Design review of a minibinder against an antitoxin SocA-like Panacea domain-containing protein

The target is an antitoxin SocA-like Panacea domain-containing protein from Micrococcaceae.

Target sequence: MATSQAQNLAAYIVEQFDNIETLKLQKLLYYCNAWSLALRDRAIFQDPIQAWRHGPVVKSIYGYHRQAPTVSEWPFGSASELKPEERELADAVIDLYGARSGWALRNLTHEEAPWRDAWDRCAEGEILNEPIEHDAMKVYYRSLIS

Starting binder sequence: MDLTFSDLSPENKKKFKEIKKKFGIKNSSDFRKFVKEHEEGFSHKDFPILLLIAKALVKNGKIEIE

In silico complex, binder last:
């Protein structure tokens, strides 16, 4: 059974809410990975993150909630498979970002270079779901620390 | 390896200390209430400080400087 850490993280996040907007789920996944890169120099998951109209999207996760505006369970992963340091970071991200709506989080990502720069490349007339690179996330969120 | 309090700018170190002292944040529940009450005033530069506070509370049950 080859379950990705993105699926396991999604399961953990969904467990923390009675019912979560899938837009919010995606943004929390993004922030978990982004802050892991910035603080630990290590991604939680390797699944690509793409710049979509409404912010960063983990495409491999999107396939499991397409057409669903909210979810209350995530049977495609196991929360118990997160390592302690990954769970610790996820808890912190949820505590900082988790009270905001998916739309509020979407707006926040739109003001930040990783999404903005990738999206602007798409807007230059080439319609692609541009990946948001690990280095772009790491560099931006680390720059806020100094 | 991991970024910690010592990696914060002098301005951010001061802000970290001010938040810890002024708002009496003792646990994650206090932190969540603090965030909800003040989030409209956060700038992007506040998030690394706030995340380090959140992480310390999750890890140790209290705010600590490494």
């Amino acid at each position: 059974m080859a379950t990705s850490q993105a699926q396991n993280l999604a399961a953990y996040i969904v467990e923390q809410f009675d019912n979560i907007e899938t837009l919010k789920l995606q943004k929390l996944l993004y922030y978990c990975n982004a802050w892991s890169l910035a603080l630990r120099d290590r991604a939680i998951f390797q699944d690509p993150i793409q710049a979509w109209r409404h912010g960063p999207v983990v495409k491999s996760i999107y396939g499991y909630h397409r057409q669903a505006p909210t979810v209350s369970e995530w049977p495609f992963g196991s929360a118990s498979e997160l390592k302690p340091e990954e769970r610790e970071l996820a808890d912190a991200v949820i505590d900082l970002y988790g009270a905001r709506s998916g739309w509020a989080l979407r707006n926040l990502t739109h003001e930040e270079a990783p999404w903005r720069d990738a999206w602007d490349r798409c807007a230059e007339g080439e319609i692609l779901n541009e990946p948001i690179e690990h280095d772009a996330m790491k560099v931006y969120y680390r720059s806020l620390i100094s | 390896m991991d970024l910690t309090f010592s990696d914060l700018s002098p301005e951010n170190k001061k802000k970290f200390k001010e938040i810890k002292k002024k708002f009496g944040i003792k646990n994650s529940s206090d932190f969540r209430k603090f965030v909800k009450e003040h989030e409209e005033g956060f700038s992007h530069k506040d998030f690394p400080i706030l995340l380090l506070i959140a992480k310390a509370l999750v890890k140790n049950g209290k705010i600590e400087i490494e």

All structures here are computer models, and the effects on binding are predicted from them rather than measured.

Our calculations indicate that P48→I, in the binder's third helix, strongly disfavors complex formation. The proline rests against target W35, L144 and I145, and the mutant has no reliable bound pose. Isoleucine would seem to suit such hydrophobic neighbors, so the contacts do not explain the result. The starting design remains the incumbent.

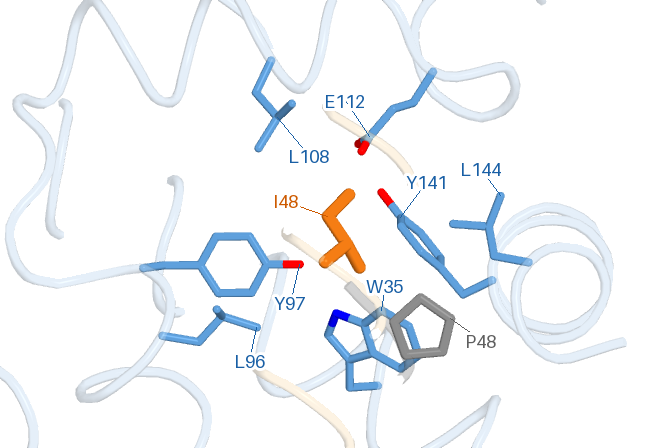
P48→I overlaid on the earlier pose near target W35, Y141 and L144, with the old side chain gray, the new one orange and target residues blue. In every panel, a dashed line is a polar contact in that particular model; the text follows the consensus of the predictions, so the two can differ.

With N12→Q + P48→V + V58→I, the predicted interaction suffers badly. In the incumbent, N12 in the first helix hydrogen-bonds to the backbone of target I145, and V58 in the third lies against target E88 and D91. The mutant cannot be placed with confidence, and no single substitution can be blamed.

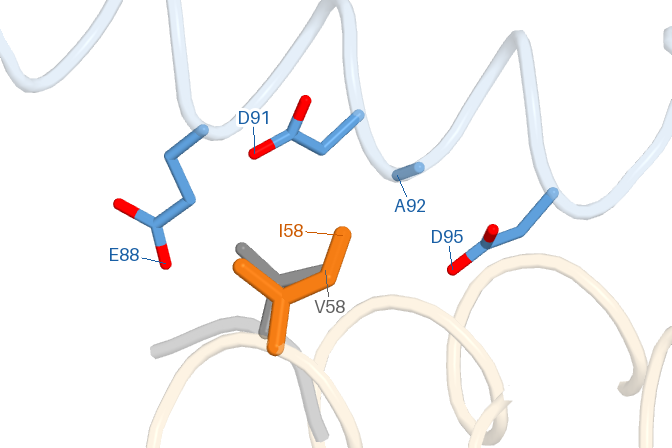
V58→I beside target E88, D91, A92 and D95.

With R32→K, the binder may well bind far less avidly. R32, in the second helix, forms a salt bridge with target D95, and the lysine mutant yields no dependable complex. Since the charge is preserved, arginine's reach or its broad hydrogen-bonding head probably matters.

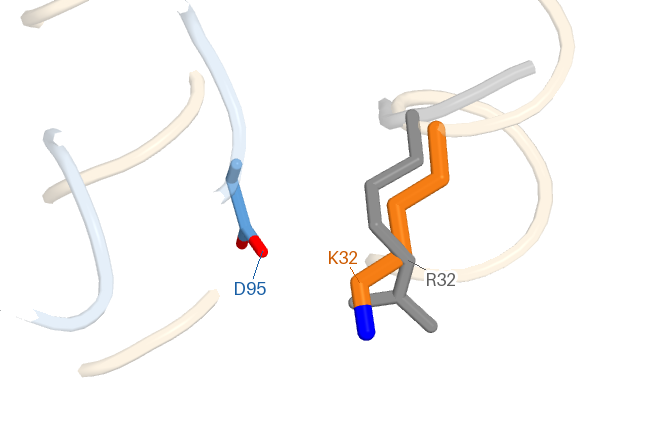
R32→K beside target D95.

For L8→K + P48→A + K55→R, binding is expected to fall far below the incumbent's. Loop residue L8 only grazes target I145, while K55 in the third helix pairs with target E88. Alanine at 48 would offer target W35 less surface, but with no credible pose the effects cannot be separated.

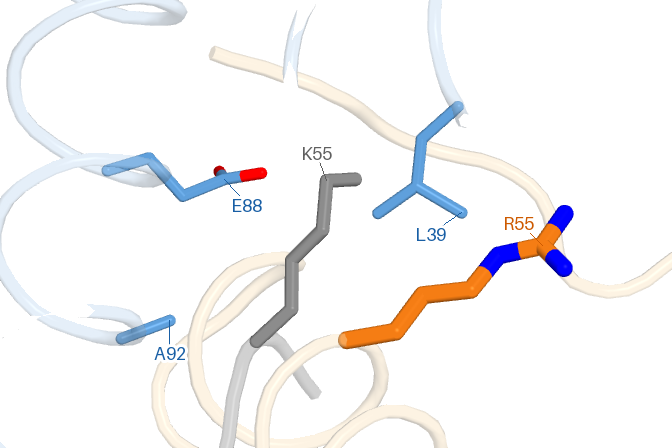
K55→R overlaid on the earlier pose near target L39, E88 and A92.

Predicted affinity after H44→P + L51→I + K55→L, all in the third helix, stands above the incumbent's. H44 leans on target L108 and E112 and hydrogen-bonds to E111 and E112, whereas the proline merely brushes target Y140 and L144. I51 keeps the leucine's place against target W35, L39, A92, V93 and L96. L55 gives up the salt bridge to target E88 but still lies against it and adds A92. Elsewhere, binder N12 loses its bond to target I145, and binder F47 loses touch with target R100.

The gain thus comes despite lost polar contacts. Better nonpolar packing may compensate, or proline may suit the start of the helix, but no substitution can be credited alone. This mutant becomes the incumbent.

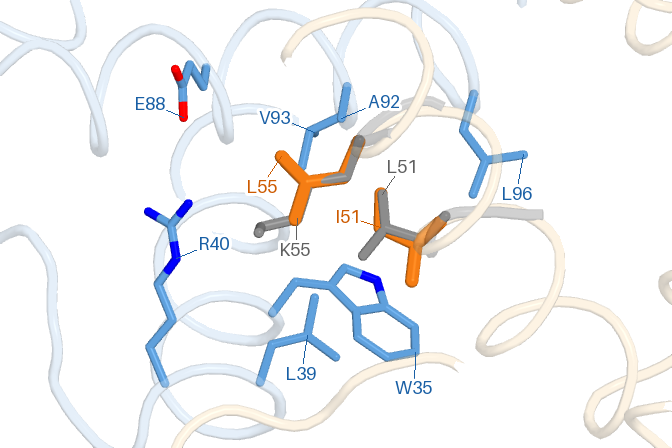
L51→I and K55→L among target W35, L39, E88, A92, V93 and L96.

With P48→I made in this new background, the binder's hold is predicted to tighten. Isoleucine meets target W35, L144 and I145, as the proline did, and binder N12 regains its bond to the backbone of target I145. The same substitution fares very poorly in the starting design, so its value appears to depend on the nearby changes, which may position the helix to accept a larger side chain. It is carried forward.

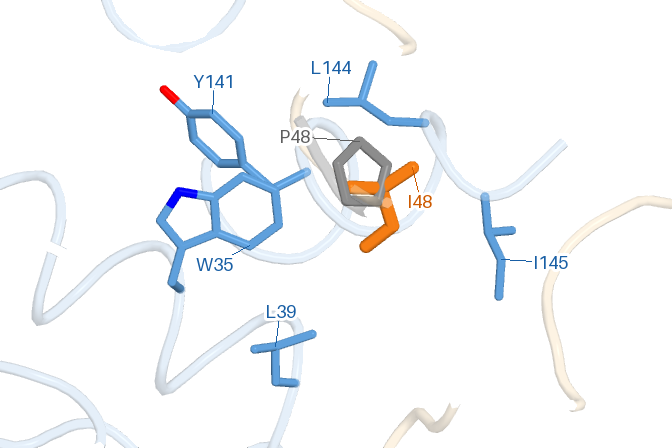
P48→I beside target W35, L39, L144 and I145.

The calculations indicate that L50→M + L52→I + A54→M strongly disfavors complex formation. Along the incumbent's third helix, L50 contacts target L96, L52 skims target L39, and A54 sits against target A92. No trustworthy pose emerges. Methionine may be too large for the alanine's place, although it is not tested alone.

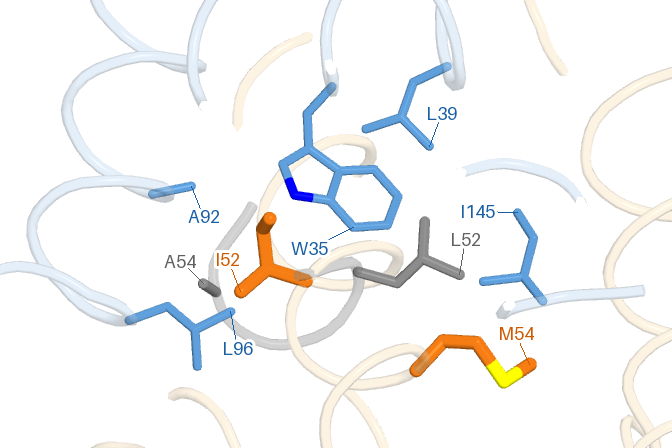
L52→I and A54→M near target W35, L39, A92 and L96.

The modelled interaction between the target and the V35→L mutant suffers severely. V35, in the second helix, rests on target L96, and with leucine the binding mode is uncertain. Binder F31, F47, L50 and I51 also gather around that target residue, so there may be little room for a longer side chain.

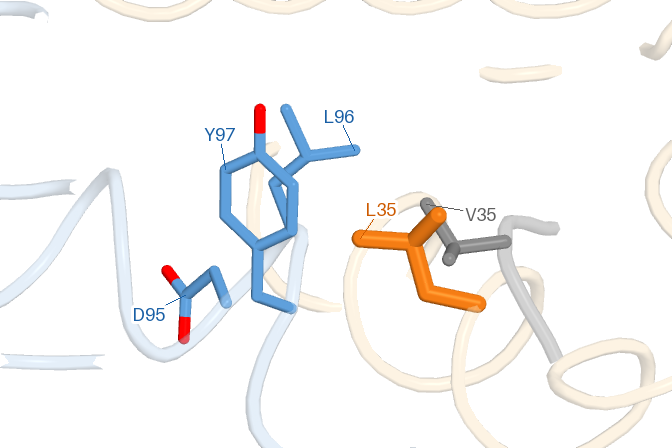
V35→L overlaid on the earlier pose near target D95, L96 and Y97.

With F47→Y, the binder may well bind about as before. The ring, in the third helix, keeps its contacts with target W35, L96, Y97 and L108, and the tyrosine also reaches target R100 and hydrogen-bonds to it. The new bond may only repay the cost of taking the hydroxyl out of water. The incumbent keeps F47.

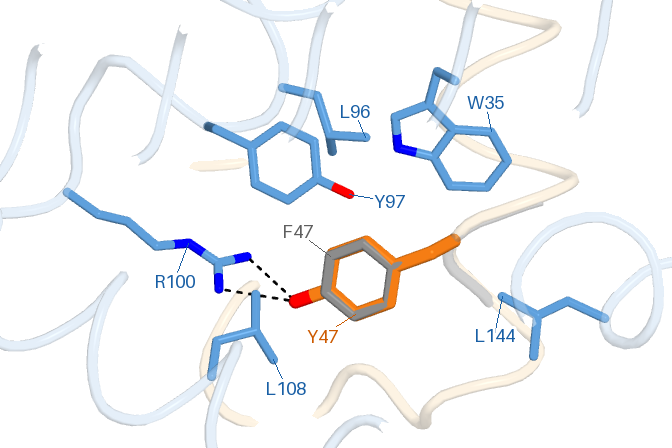
F47→Y among target W35, L96, Y97, R100 and L108.

For E39→D + F47→Y + I65→A, binding is expected to stay roughly level with the incumbent's. E39, in the second helix, forms a salt bridge with target R100, which the shorter aspartate hardly reaches. Y47 again bonds to that arginine, and position 65 makes no lasting target contact with either side chain. As tyrosine alone is also neutral, the salt bridge looks dispensable, at least with Y47 present. None of these substitutions is kept.

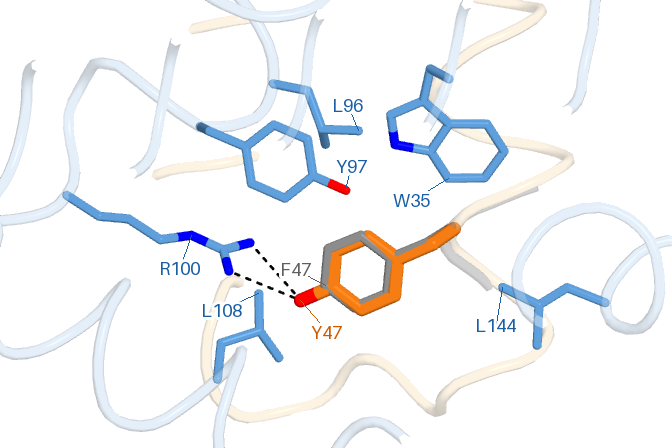
F47→Y in the combined mutant, near target W35, L96, Y97, R100 and L108.

Computed affinity after L3→I stands about level with the incumbent's. This loop residue keeps its backbone hydrogen bond to target L39 and its packing against target L39 and I145. It loses target R142, while binder L52 settles more closely against target L39. A backbone bond needs no particular side chain, which may explain the tolerance. L3 stays.

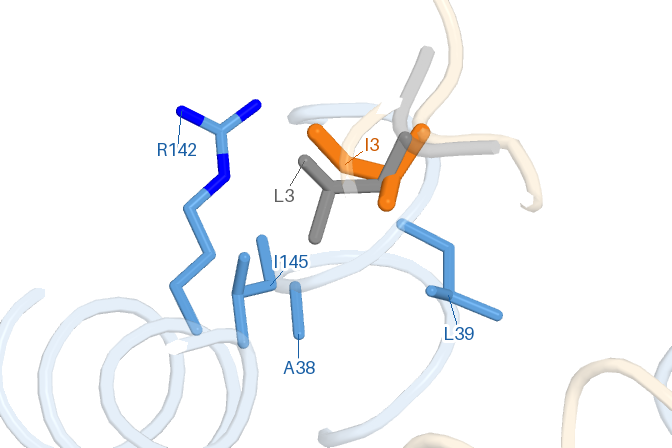
L3→I beside target A38, L39, R142 and I145.

With L8→M + R32→Q + A54→P, the binder's hold is predicted to loosen sharply, and no convincing complex forms in the model. L8 has only slight contact with target I145, but the other positions offer plausible causes. Glutamine removes the charge that pairs with target D95, and proline could distort the third helix where it meets target A92.

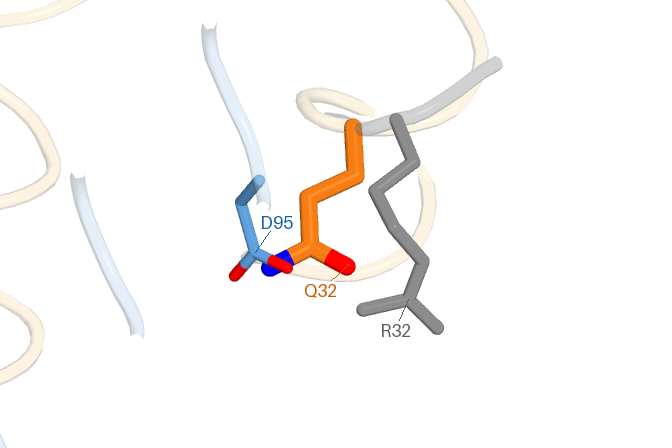
R32→Q overlaid on the earlier pose beside target D95.

Our calculations indicate that L52→K strongly disfavors complex formation. The leucine makes only glancing contact with target L39, so its interface role hardly accounts for the mutant's lack of a reliable pose. It may support the binder's own fold, or a charge may be unwelcome so near the hydrophobic patch.

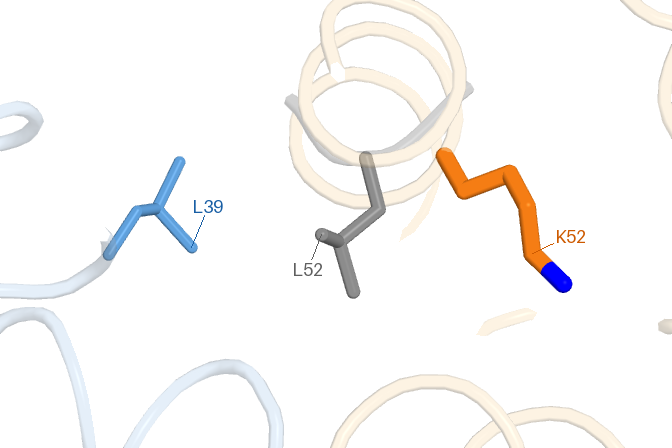
L52→K beside target L39.

The predicted interaction with the F31→L mutant suffers heavily. F31, in the second helix, lies across target D95 and L96, and the leucine version cannot be positioned confidently. Hydrophobic character alone seems insufficient, and the ring's size and flat shape may be needed at the interface or within the binder.

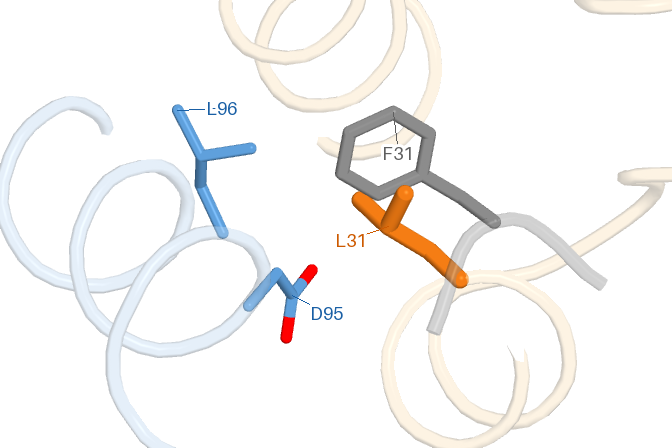
F31→L beside target D95 and L96.

With F42→Y, the binder may well bind much less avidly. F42 sits in the loop before the third helix and scarcely meets target R100, and the mutant has no well-defined pose. The contacts do not explain this, though the hydroxyl might disturb the binder's own packing.

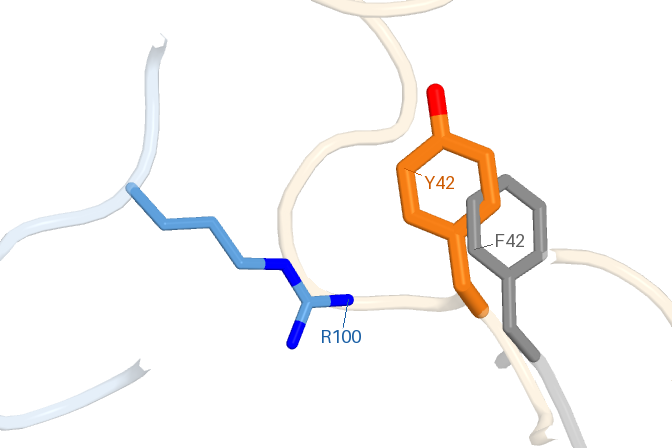
F42→Y beside target R100.

With N12→Q alone, binding is expected to increase relative to the incumbent. The asparagine hydrogen-bonds to the backbone of target L144 and I145, while the longer glutamine bonds to that of L144 and S146 and lies against I145. Binder S9 shifts its hydrogen bond from target I145 to S146. Against this, binder F47 loses target W35, binder I48 loses target I145, and binder K59 approaches the like-charged target R40.

The extra reach seems to suit the target's C-terminal end in this background. The earlier poor result with Q12 may reflect its companion substitutions or the starting design. This mutant becomes the incumbent.

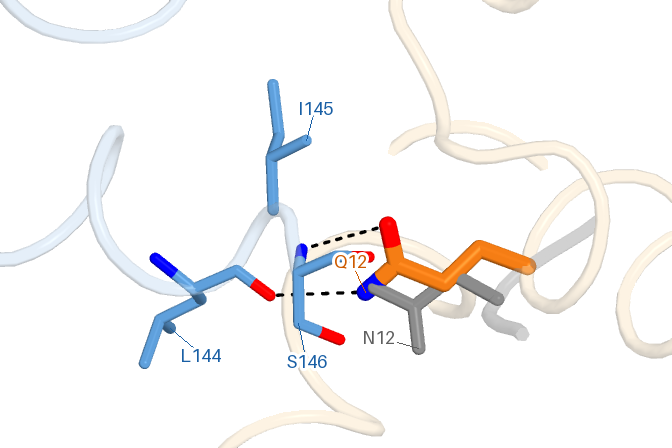
N12→Q beside target L144, I145 and S146.

The best design overall carries N12→Q + H44→P + P48→I + L51→I + K55→L. It is predicted to bind far better than the starting design, with a confidently modelled interface.

Final binder sequence: MDLTFSDLSPEQKKKFKEIKKKFGIKNSSDFRKFVKEHEEGFSPKDFIILILIALALVKNGKIEIE

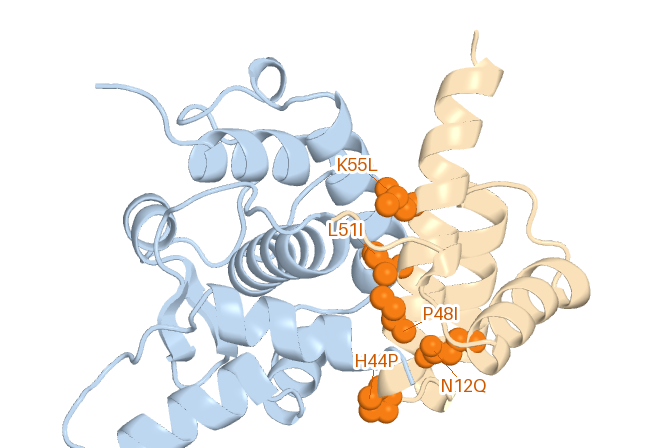
The final complex, with the target pale blue, the binder pale orange and the side chains that differ from the start as orange spheres.

The predictions favor a nonpolar face on the binder's third helix, covering target W35, L39, A92, V93, L96, Y97, L108 and L144. That face has an aromatic ring at 47, leucine at 50 and 55, isoleucine at 48 and 51, and a small alanine at 54. I48 is favored only once P44, I51 and L55 are present, so these are best kept together. On the second helix, the models prefer phenylalanine at 31 and valine at 35 against target L96, and arginine at 32 for target D95. Near the binder's N-terminus, they favor glutamine at 12 to bond with the backbone of the target's tail, and accept leucine or isoleucine at 3, whose backbone pairs with target L39.

An added hydrogen bond to target R100 brings no predicted gain, and the best design does without the original bonds to target E88, E111 and E112. The predictions argue against lysine at 32 or 52, leucine at 31 or 35, and tyrosine at 42. Bulk or proline at 54 is also suspect, though seen only in combinations. Even conservative substitutions, or those at residues with little target contact, can undo the modelled complex.